Scientist: The target is a helix-turn-helix transcriptional regulator from Alphaproteobacteria: MLHSAQIRAARGLLDWSRDDLARKAGLGLSTVQRMERGSGIAQGHAGNLWRLQQALEAAGVTFTPPDAAGGPGVRLASIPADASTSADG

The starting nanobody, numbered sequentially along its chain, is: EVQLVESGGRLVRTGGSLRLSCAASGRTFSDYDMGWFRQAPGKEREVVAAIESEDGDTWHADFVKGRFTISRDNAKNTVYLQMNSLKPEDTAVYYCAASLSRYRYTGKMYWGQGTQVTVSS

This is the structural model for those sequences.
């Protein structure tokens, strides 16, 4: 499951509003707001949280699990298109 | 880590029923939220149902409510998806999935290989 901060950071990487995320995930806006609120594990049923995670990953982010080097994170799945000269992208 | 193996996918007629099974092995089964996703050709993978590790609370997508039921048997380390009143739009590869409930912020998902369900009209 995701930390609420990972959700907010993922939206930032994609330059999405909470409304954009709600539309892409097929969730109500109030549901997304609850999931992002606070400083802990995102609130909600596992199914809705997985739906939200799938929407963010399909849009081009990767969630990083915590490890010995650091805590949970998020990054772009690939180099942004303006830096690419090939089909990767 | 956990390893997941699905079974039970086959061809069925519209209105038929089918039960999918997912056997889990590896780390403690009871630490995982478990669920089912599906992916139809040319579509993105979507969540079908989930069952939480802590209280066994179930969640079903609106498009399957009343037709599909998720359950778990902790003694057998197995998750089931009972599928009733099947429709052609239920045709997809069905994937078992798991994530650690205690590390809910990791985003780590474990996947099975998938089992094909085909519903003929």
């Amino acid at each position: 499951m995701l930390h609420s901060a990972q959700i907010r950071a993922a939206r930032g990487l994609l330059d999405w509003s909470r409304d954009d995320l709600a539309r892409k995930a097929g969730l109500g806006l109030s549901t997304v707001q609850r999931m992002e609120r606070g400083s802990g594990i995102a609130q909600g049923h596992a199914g809705n949280l997985w739906r939200l995670q799938q929407a963010l990953e399909a849009a081009g982010v990767t969630f990083t699990p915590p490890d010995a080097a650091g805590g949970p994170g998020v990054r772009l799945a690939s180099i942004p298109a303006d830096a690419s000269t090939s089909a990767d992208g | 880590e956990v390893q997941l193996v699905e079974s039970g996918g086959r061809l069925v007629r519209t209105g038929g029923s089918l039960r999918l099974s997912c056997a889990a092995s590896g780390r403690t089964f009871s630490d995982y939220d478990m669920g089912w996703f599906r992916q139809a050709p040319g579509k993105e993978r979507e969540v079908v149902a989930a069952i939480e590790s802590e209280d066994g609370d179930t969640w079903h997508a609106d498009f399957v409510k009343g037709r599909f039921t998720i359950s778990r048997d902790n003694a057998k380390n197995t998750v089931y998806l009972q599928m009733n009143s099947l429709k052609p739009e239920d045709t997809a590869v069905y994937y078992c999935a798991a994530s650690l409930s205690r590390y809910r912020y990791t985003g780590k998902m474990y996947w099975g290989q998938g089992t094909q369900v085909t519903v003929s009209s």

Colleague: Every structure and outcome here comes from a computational model, and none is measured in a lab.

Scientist: What happens in the first round, with W59N in the binder's CDR2?

Colleague: It is predicted to diminish binding. The tryptophan lies against the target's H45, G47, N48 and R51 and hydrogen bonds to N48. With asparagine, the model cannot place the binder reliably, perhaps because a small polar group cannot cover the same surface.

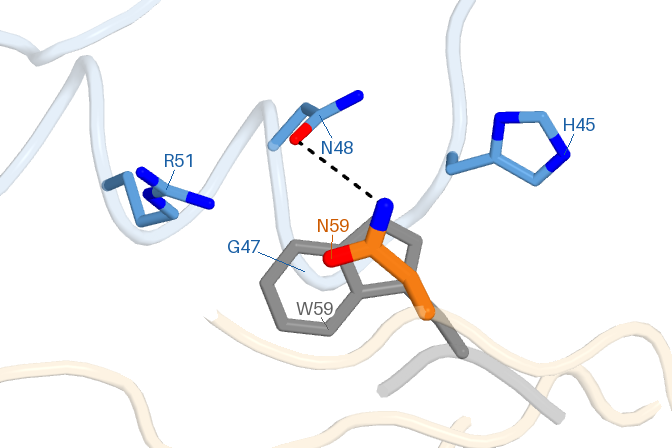
W59N is shown with the old side chain in gray, the new one in orange, and target residues H45, G47, N48 and R51 in blue. In every panel, a dashed line is a polar contact in that particular model; the text counts only contacts that most of the models share.

Scientist: How about an acid in the same place, W59D?

Colleague: This too is less likely to bind than the start, by the model. No dependable arrangement emerges. Aspartate and asparagine are similar in size and both fall short, which points to the missing ring more than the charge.

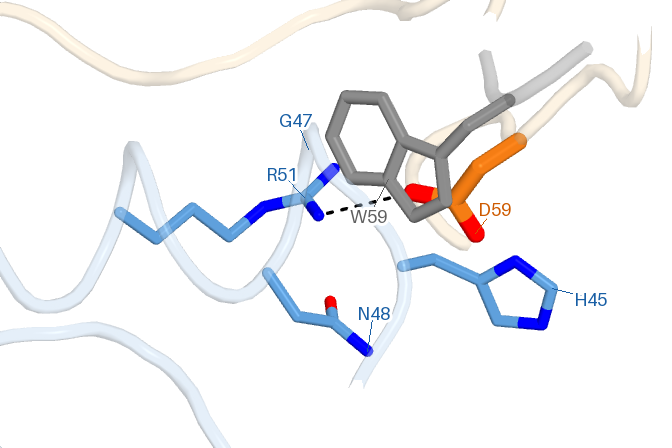
W59D appears beside target residues H45, G47, N48 and R51.

Scientist: And reversing a charge in CDR2, with E52K?

Colleague: Predicted binding falls. The glutamate accepts a hydrogen bond from the backbone of target A46, something lysine's side chain cannot do. That may be why the variant's position on the target is uncertain.

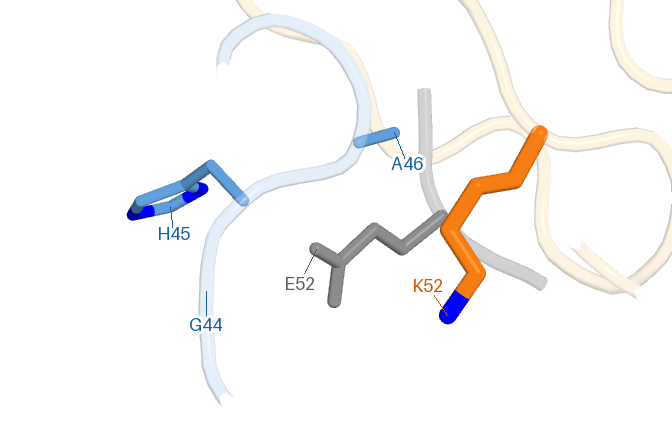
E52K is drawn with target residues G44, H45 and A46.

Scientist: Moving to CDR3, what does R104K do?

Colleague: It leaves predicted binding about the same, so the start remains the current lead. The arginine rests against target I41, and its backbone bonds to that of target M1. Lysine keeps no consistent contact, while binder E52 and D57 add contacts with target H45, possibly offsetting the loss.

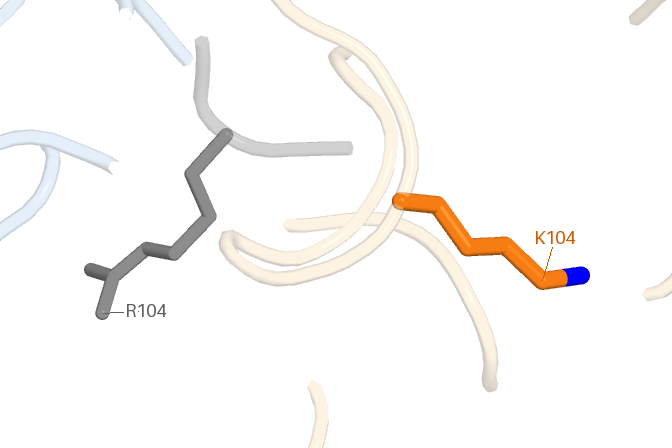
R104K is shown with the old binder laid onto the new pose and no target residue close enough to draw.

Scientist: What about T106P, further along that loop?

Colleague: The model makes it less likely to bind. The threonine touches target P65 and forms a backbone hydrogen bond with target M1, whereas the proline variant has no trustworthy placement. Proline restricts the backbone and lacks an amide hydrogen, either of which could disturb this stretch.

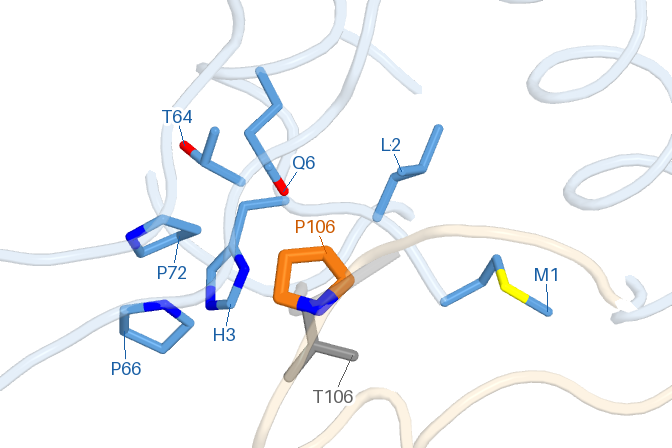
T106P sits among target residues including M1, L2, H3, Q6 and P66.

Scientist: And its neighbor, with G107N?

Colleague: Binding is predicted to hold steady, and the mutation is not kept. Glycine's backbone hydrogen bonds to target Q53. Asparagine instead leans on target F63 and bonds to its backbone, while binder E52 and D57 gain contacts with target H45. It looks like an even trade.

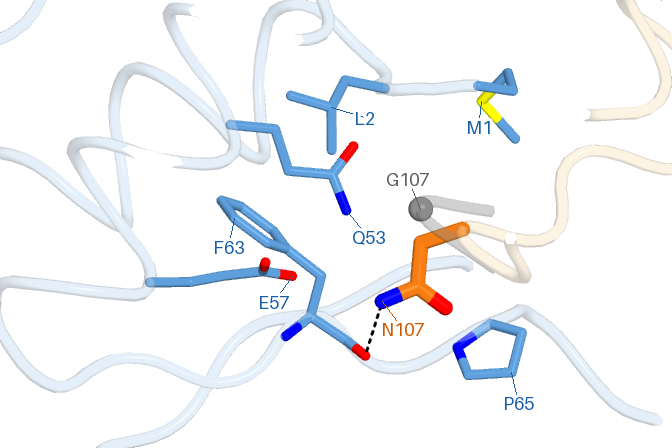
G107N is pictured with target residues including Q53, E57, F63 and P65.

Scientist: Back at position 104, how does R104G fare?

Colleague: It is predicted to boost binding greatly, and becomes the current lead. Glycine gives up arginine's backbone bond to target M1 and only grazes the target's M1, L2, H3 and I41. The gains lie elsewhere: binder D33 bonds to the backbone of target M1, binder A97 meets target W50, and binder L100 meets target P65. Meanwhile, the binder's V47 and A50 leave target W50, and its W59 leaves target R51. Removing a long side chain and freeing the backbone may let CDR3 settle differently around the target's N-terminus.

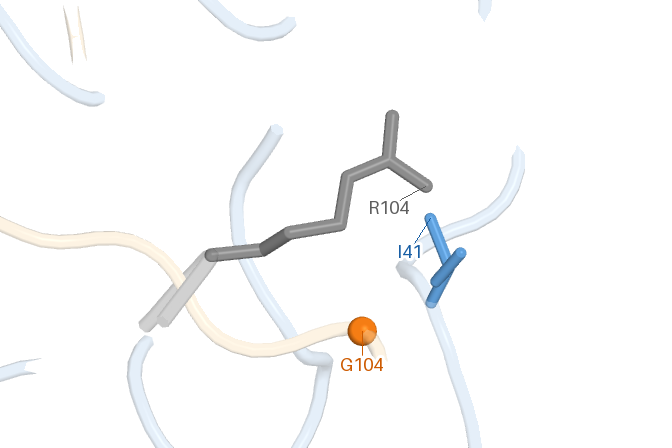
R104G is shown near target I41, with the old binder laid onto the new pose.

Scientist: With G104 carried forward, what does W59Y do in CDR2?

Colleague: It lowers the modelled likelihood of binding. In the current lead, the tryptophan covers target H45, A46 and G47. Tyrosine keeps H45 and G47 but misses A46, suggesting that the breadth of the ring system matters here.

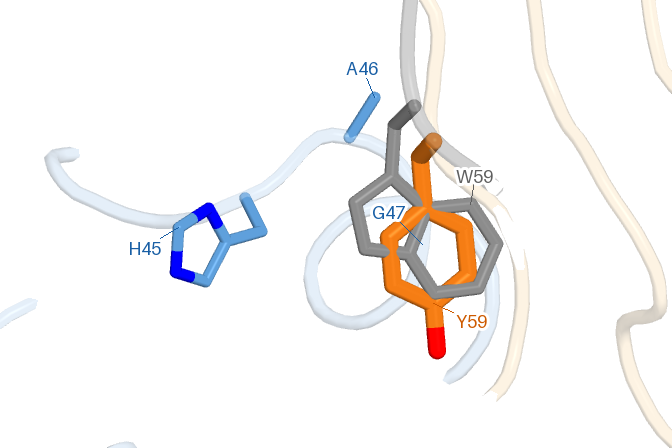
W59Y appears with target residues H45, A46 and G47.

Scientist: What about T106Y in CDR3?

Colleague: That variant is far less likely to bind, by the model. The threonine now nestles against target M1, L2 and F63, with its backbone bonded to target Q6. Tyrosine contacts the target's M1, L2 and W50 and pairs backbones with M1, while binder D33 loses its hold on that residue. The bulky ring probably forces a poorer arrangement around the N-terminus.

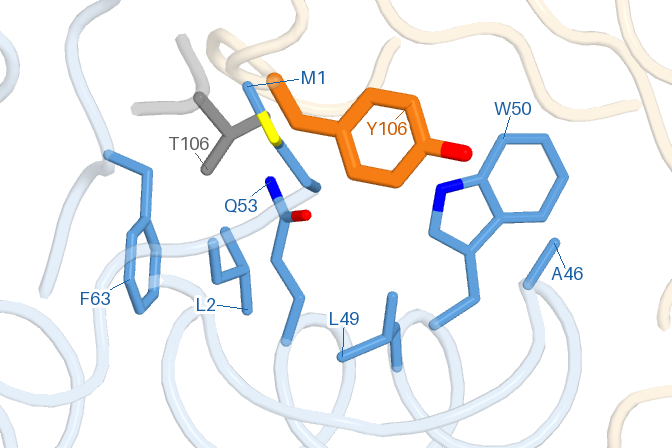
T106Y is drawn among target residues including M1, L2, W50 and F63.

Scientist: And S99K, also in CDR3?

Colleague: The model predicts a large boost in binding, making this the current lead. Serine only brushes target W50 and Q53. Lysine lies along both and hydrogen bonds to Q53 and the backbone of target M1. It seems to supply a hydrocarbon stem for the tryptophan and an amine with enough reach for polar partners. Elsewhere, binder A50 regains target W50, binder E54 meets target M1, and binder G104 pairs backbones with target H3.

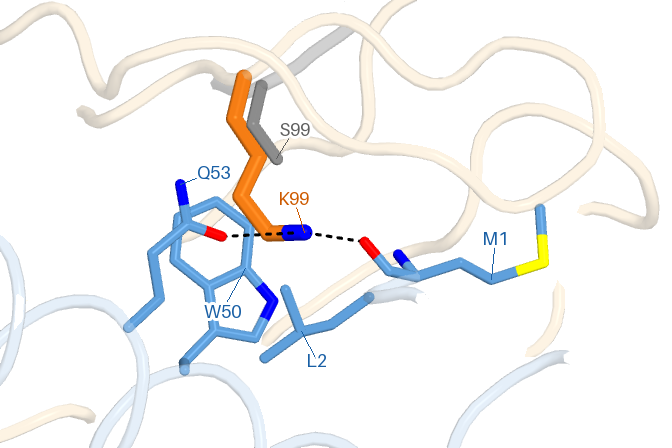
S99K is shown with target residues M1, L2, W50 and Q53.

Scientist: Starting from G104 and K99 together, what does K99Q give?

Colleague: A steep drop in predicted binding. Glutamine touches target M1 and hydrogen bonds to target W50, but lacks lysine's bonds to the target's M1 and Q53. The binder shifts, and its D33 and E54 lose target M1. A shorter, neutral donor apparently cannot stand in for lysine.

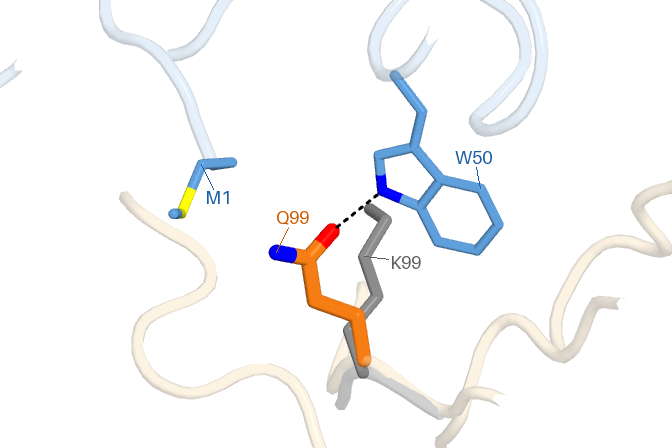
K99Q appears near target M1 and W50, with the old binder laid onto the new pose.

Scientist: How does the round with G104L go?

Colleague: It is predicted to diminish binding sharply. Glycine's backbone bonds to target H3, whereas leucine's bonds to target M1, and the binder's D33 and K99 lose their own bonds to that residue. Arginine pairs with M1 in the starting design too, so a sizeable side chain here may prevent the loop shape that glycine allows.

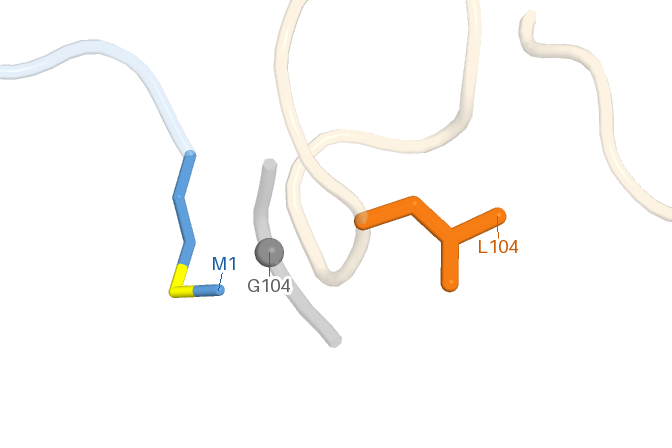
G104L is shown beside target M1, with the old binder laid onto the new pose.

Scientist: And one position earlier, Y103R?

Colleague: The model sees little difference in binding, so the current lead stays. Tyrosine rests on target P66, while arginine finds no lasting partner, and binder K99 loses its hydrogen bond to target Q53. Neither contact appears essential.

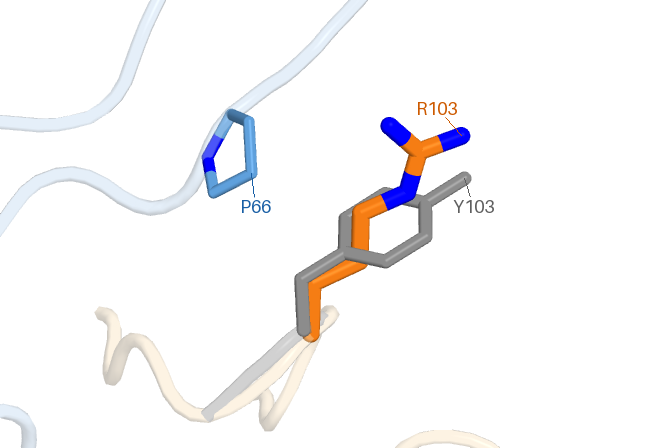
Y103R is pictured with target P66.

Scientist: What about M109E, toward the end of CDR3?

Colleague: Binding becomes much less likely, by the model. Methionine stretches across W50, Q53, Q54 and E57 on a target helix, and its backbone bonds to E57. The glutamate variant cannot be placed with any certainty. It probably suffers both from losing a nonpolar side chain and from bringing a negative charge near target E57.

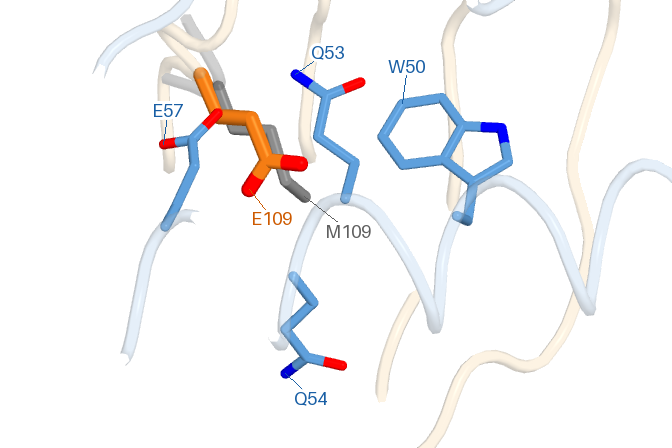
M109E is laid onto the earlier design's pose, with target residues W50, Q53, Q54 and E57.

Scientist: How does Y105L, in the middle of the loop, compare?

Colleague: Predicted binding falls a long way. Tyrosine fits against the target's H3, Q6, P66 and P72, and with leucine the model finds no convincing complex. Aromatic rings often sit well against prolines, and a shorter, branched side chain may be unable to span this patch.

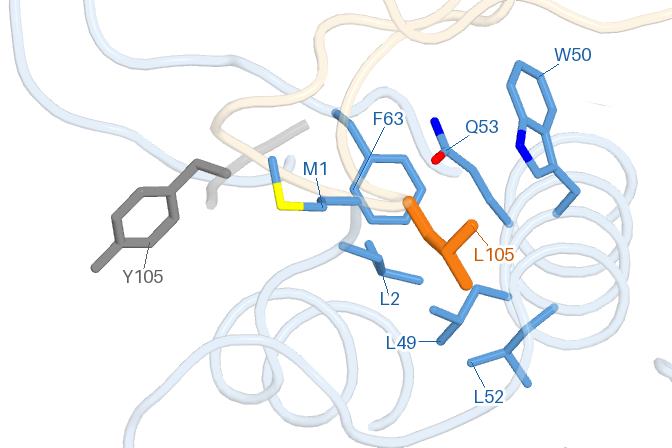
Y105L is laid onto the earlier design's pose, with target residues including M1, L2, W50, Q53 and F63.

Scientist: And the mutation T106S?

Colleague: It is about as likely to bind as the current lead, by the model, so threonine stays. Serine preserves the contact with target L2, the backbone bond to target Q6 and the hydrogen bond to target Q53. Contact with target F63 goes, as does binder K99's bond to Q53. Threonine's methyl group seems dispensable.

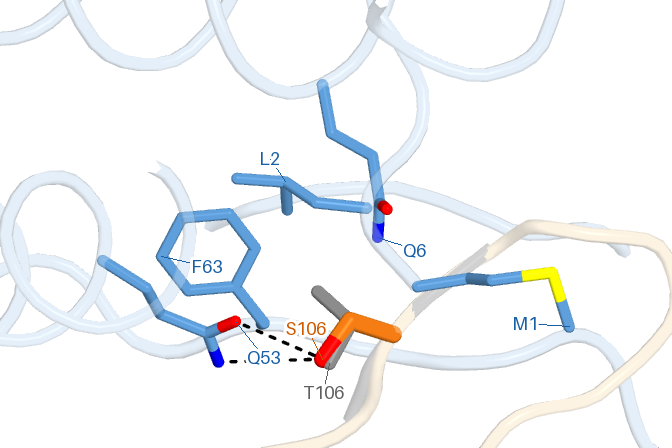
T106S is drawn with target residues M1, L2, Q6, Q53 and F63.

Scientist: Returning to position 99, what does K99L do?

Colleague: It is predicted to diminish binding greatly. Leucine still lies against target W50 and Q53, but its side chain cannot hydrogen bond. The backbone of target M1 now bonds to binder S101 and T106 in place of D33 and K99. Nonpolar contact alone appears insufficient, which points to the importance of lysine's amine.

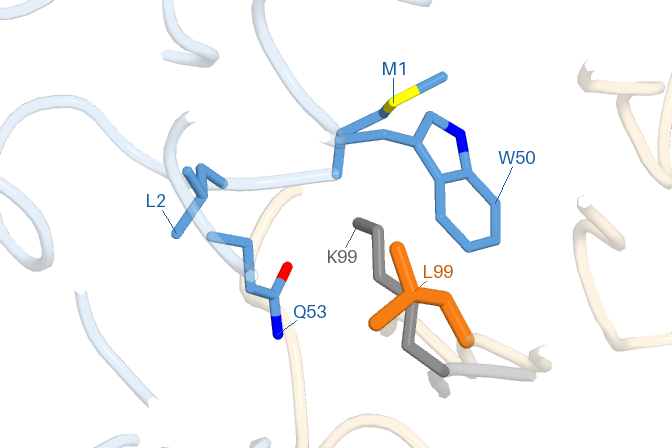
K99L appears among target residues M1, L2, W50 and Q53.

Scientist: What about A50M in the binder's CDR2?

Colleague: The model rates it less likely to bind. Alanine touches target W50, and methionine reaches target A46 as well. Binder D33 and W111 also gain contacts, but binder E54 loses target M1 and binder A97 loses target W50. These mixed changes don't clearly explain the drop, though crowding is possible.

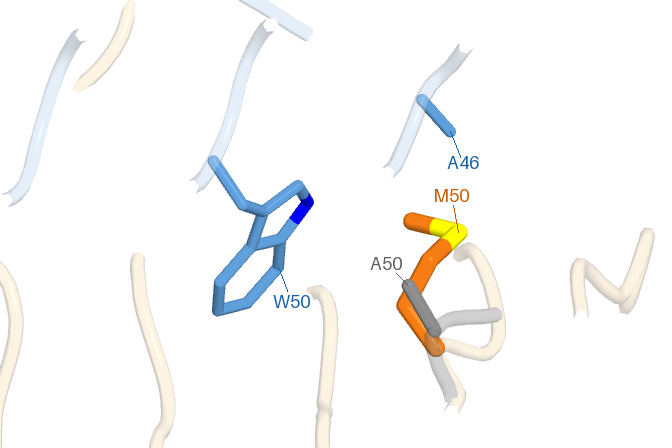
A50M is shown with target residues A46 and W50.

Scientist: And D33P in CDR1?

Colleague: A large loss of binding is predicted. Aspartate hydrogen bonds to the backbone of target M1, whereas proline sits against target W50. Binder K99 and E54 also lose target M1, and binder V47 loses target G47. The aspartate may help organize the contacts around the N-terminus, although proline could also distort CDR1.

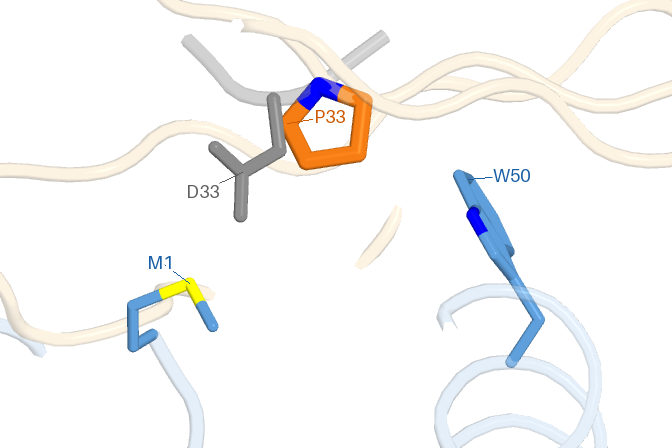
D33P is pictured with target residues M1 and W50.

Scientist: Which design ranks highest overall?

Colleague: The one carrying R104G and S99K, which the model finds far more likely to bind than the start, with a confidently predicted interface: EVQLVESGGRLVRTGGSLRLSCAASGRTFSDYDMGWFRQAPGKEREVVAAIESEDGDTWHADFVKGRFTISRDNAKNTVYLQMNSLKPEDTAVYYCAAKLSRYGYTGKMYWGQGTQVTVSS

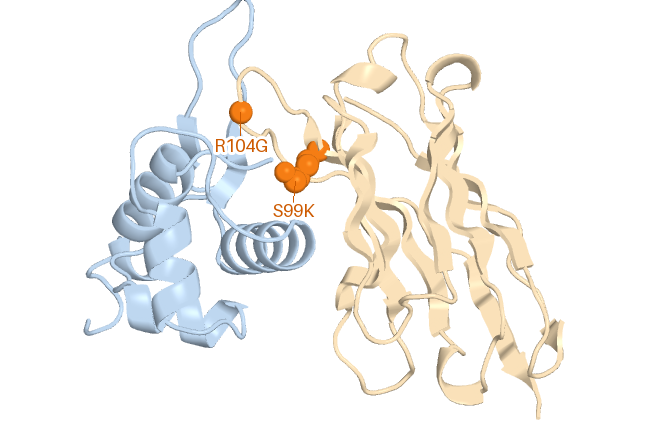
The whole final complex shows the target in pale blue and the binder in pale orange, with side chains that differ from the start as orange spheres.

Scientist: So what does this target want from a binder?

Colleague: The predictions favor a binder that holds the target's N-terminus while covering its helix from W50 to E57. On the binder, that means aspartate at 33 and lysine at 99 to bond with the backbone of target M1, and glycine at 104, apparently to let CDR3 fit. They also favor a broad tryptophan at 59, an aromatic tyrosine at 105, a small hydroxyl side chain at 106 and a nonpolar methionine at 109. Alanine is preferred to methionine at 50 and, in the starting design, glutamate to lysine at 52. Position 103 tolerates arginine, and 107 tolerates asparagine in the starting design.

The predictions argue against smaller side chains at 59 or 105, extra bulk at 50, 104 or 106, proline at 33 or 106, an acid at 109, and giving up the long, charged donor at 99.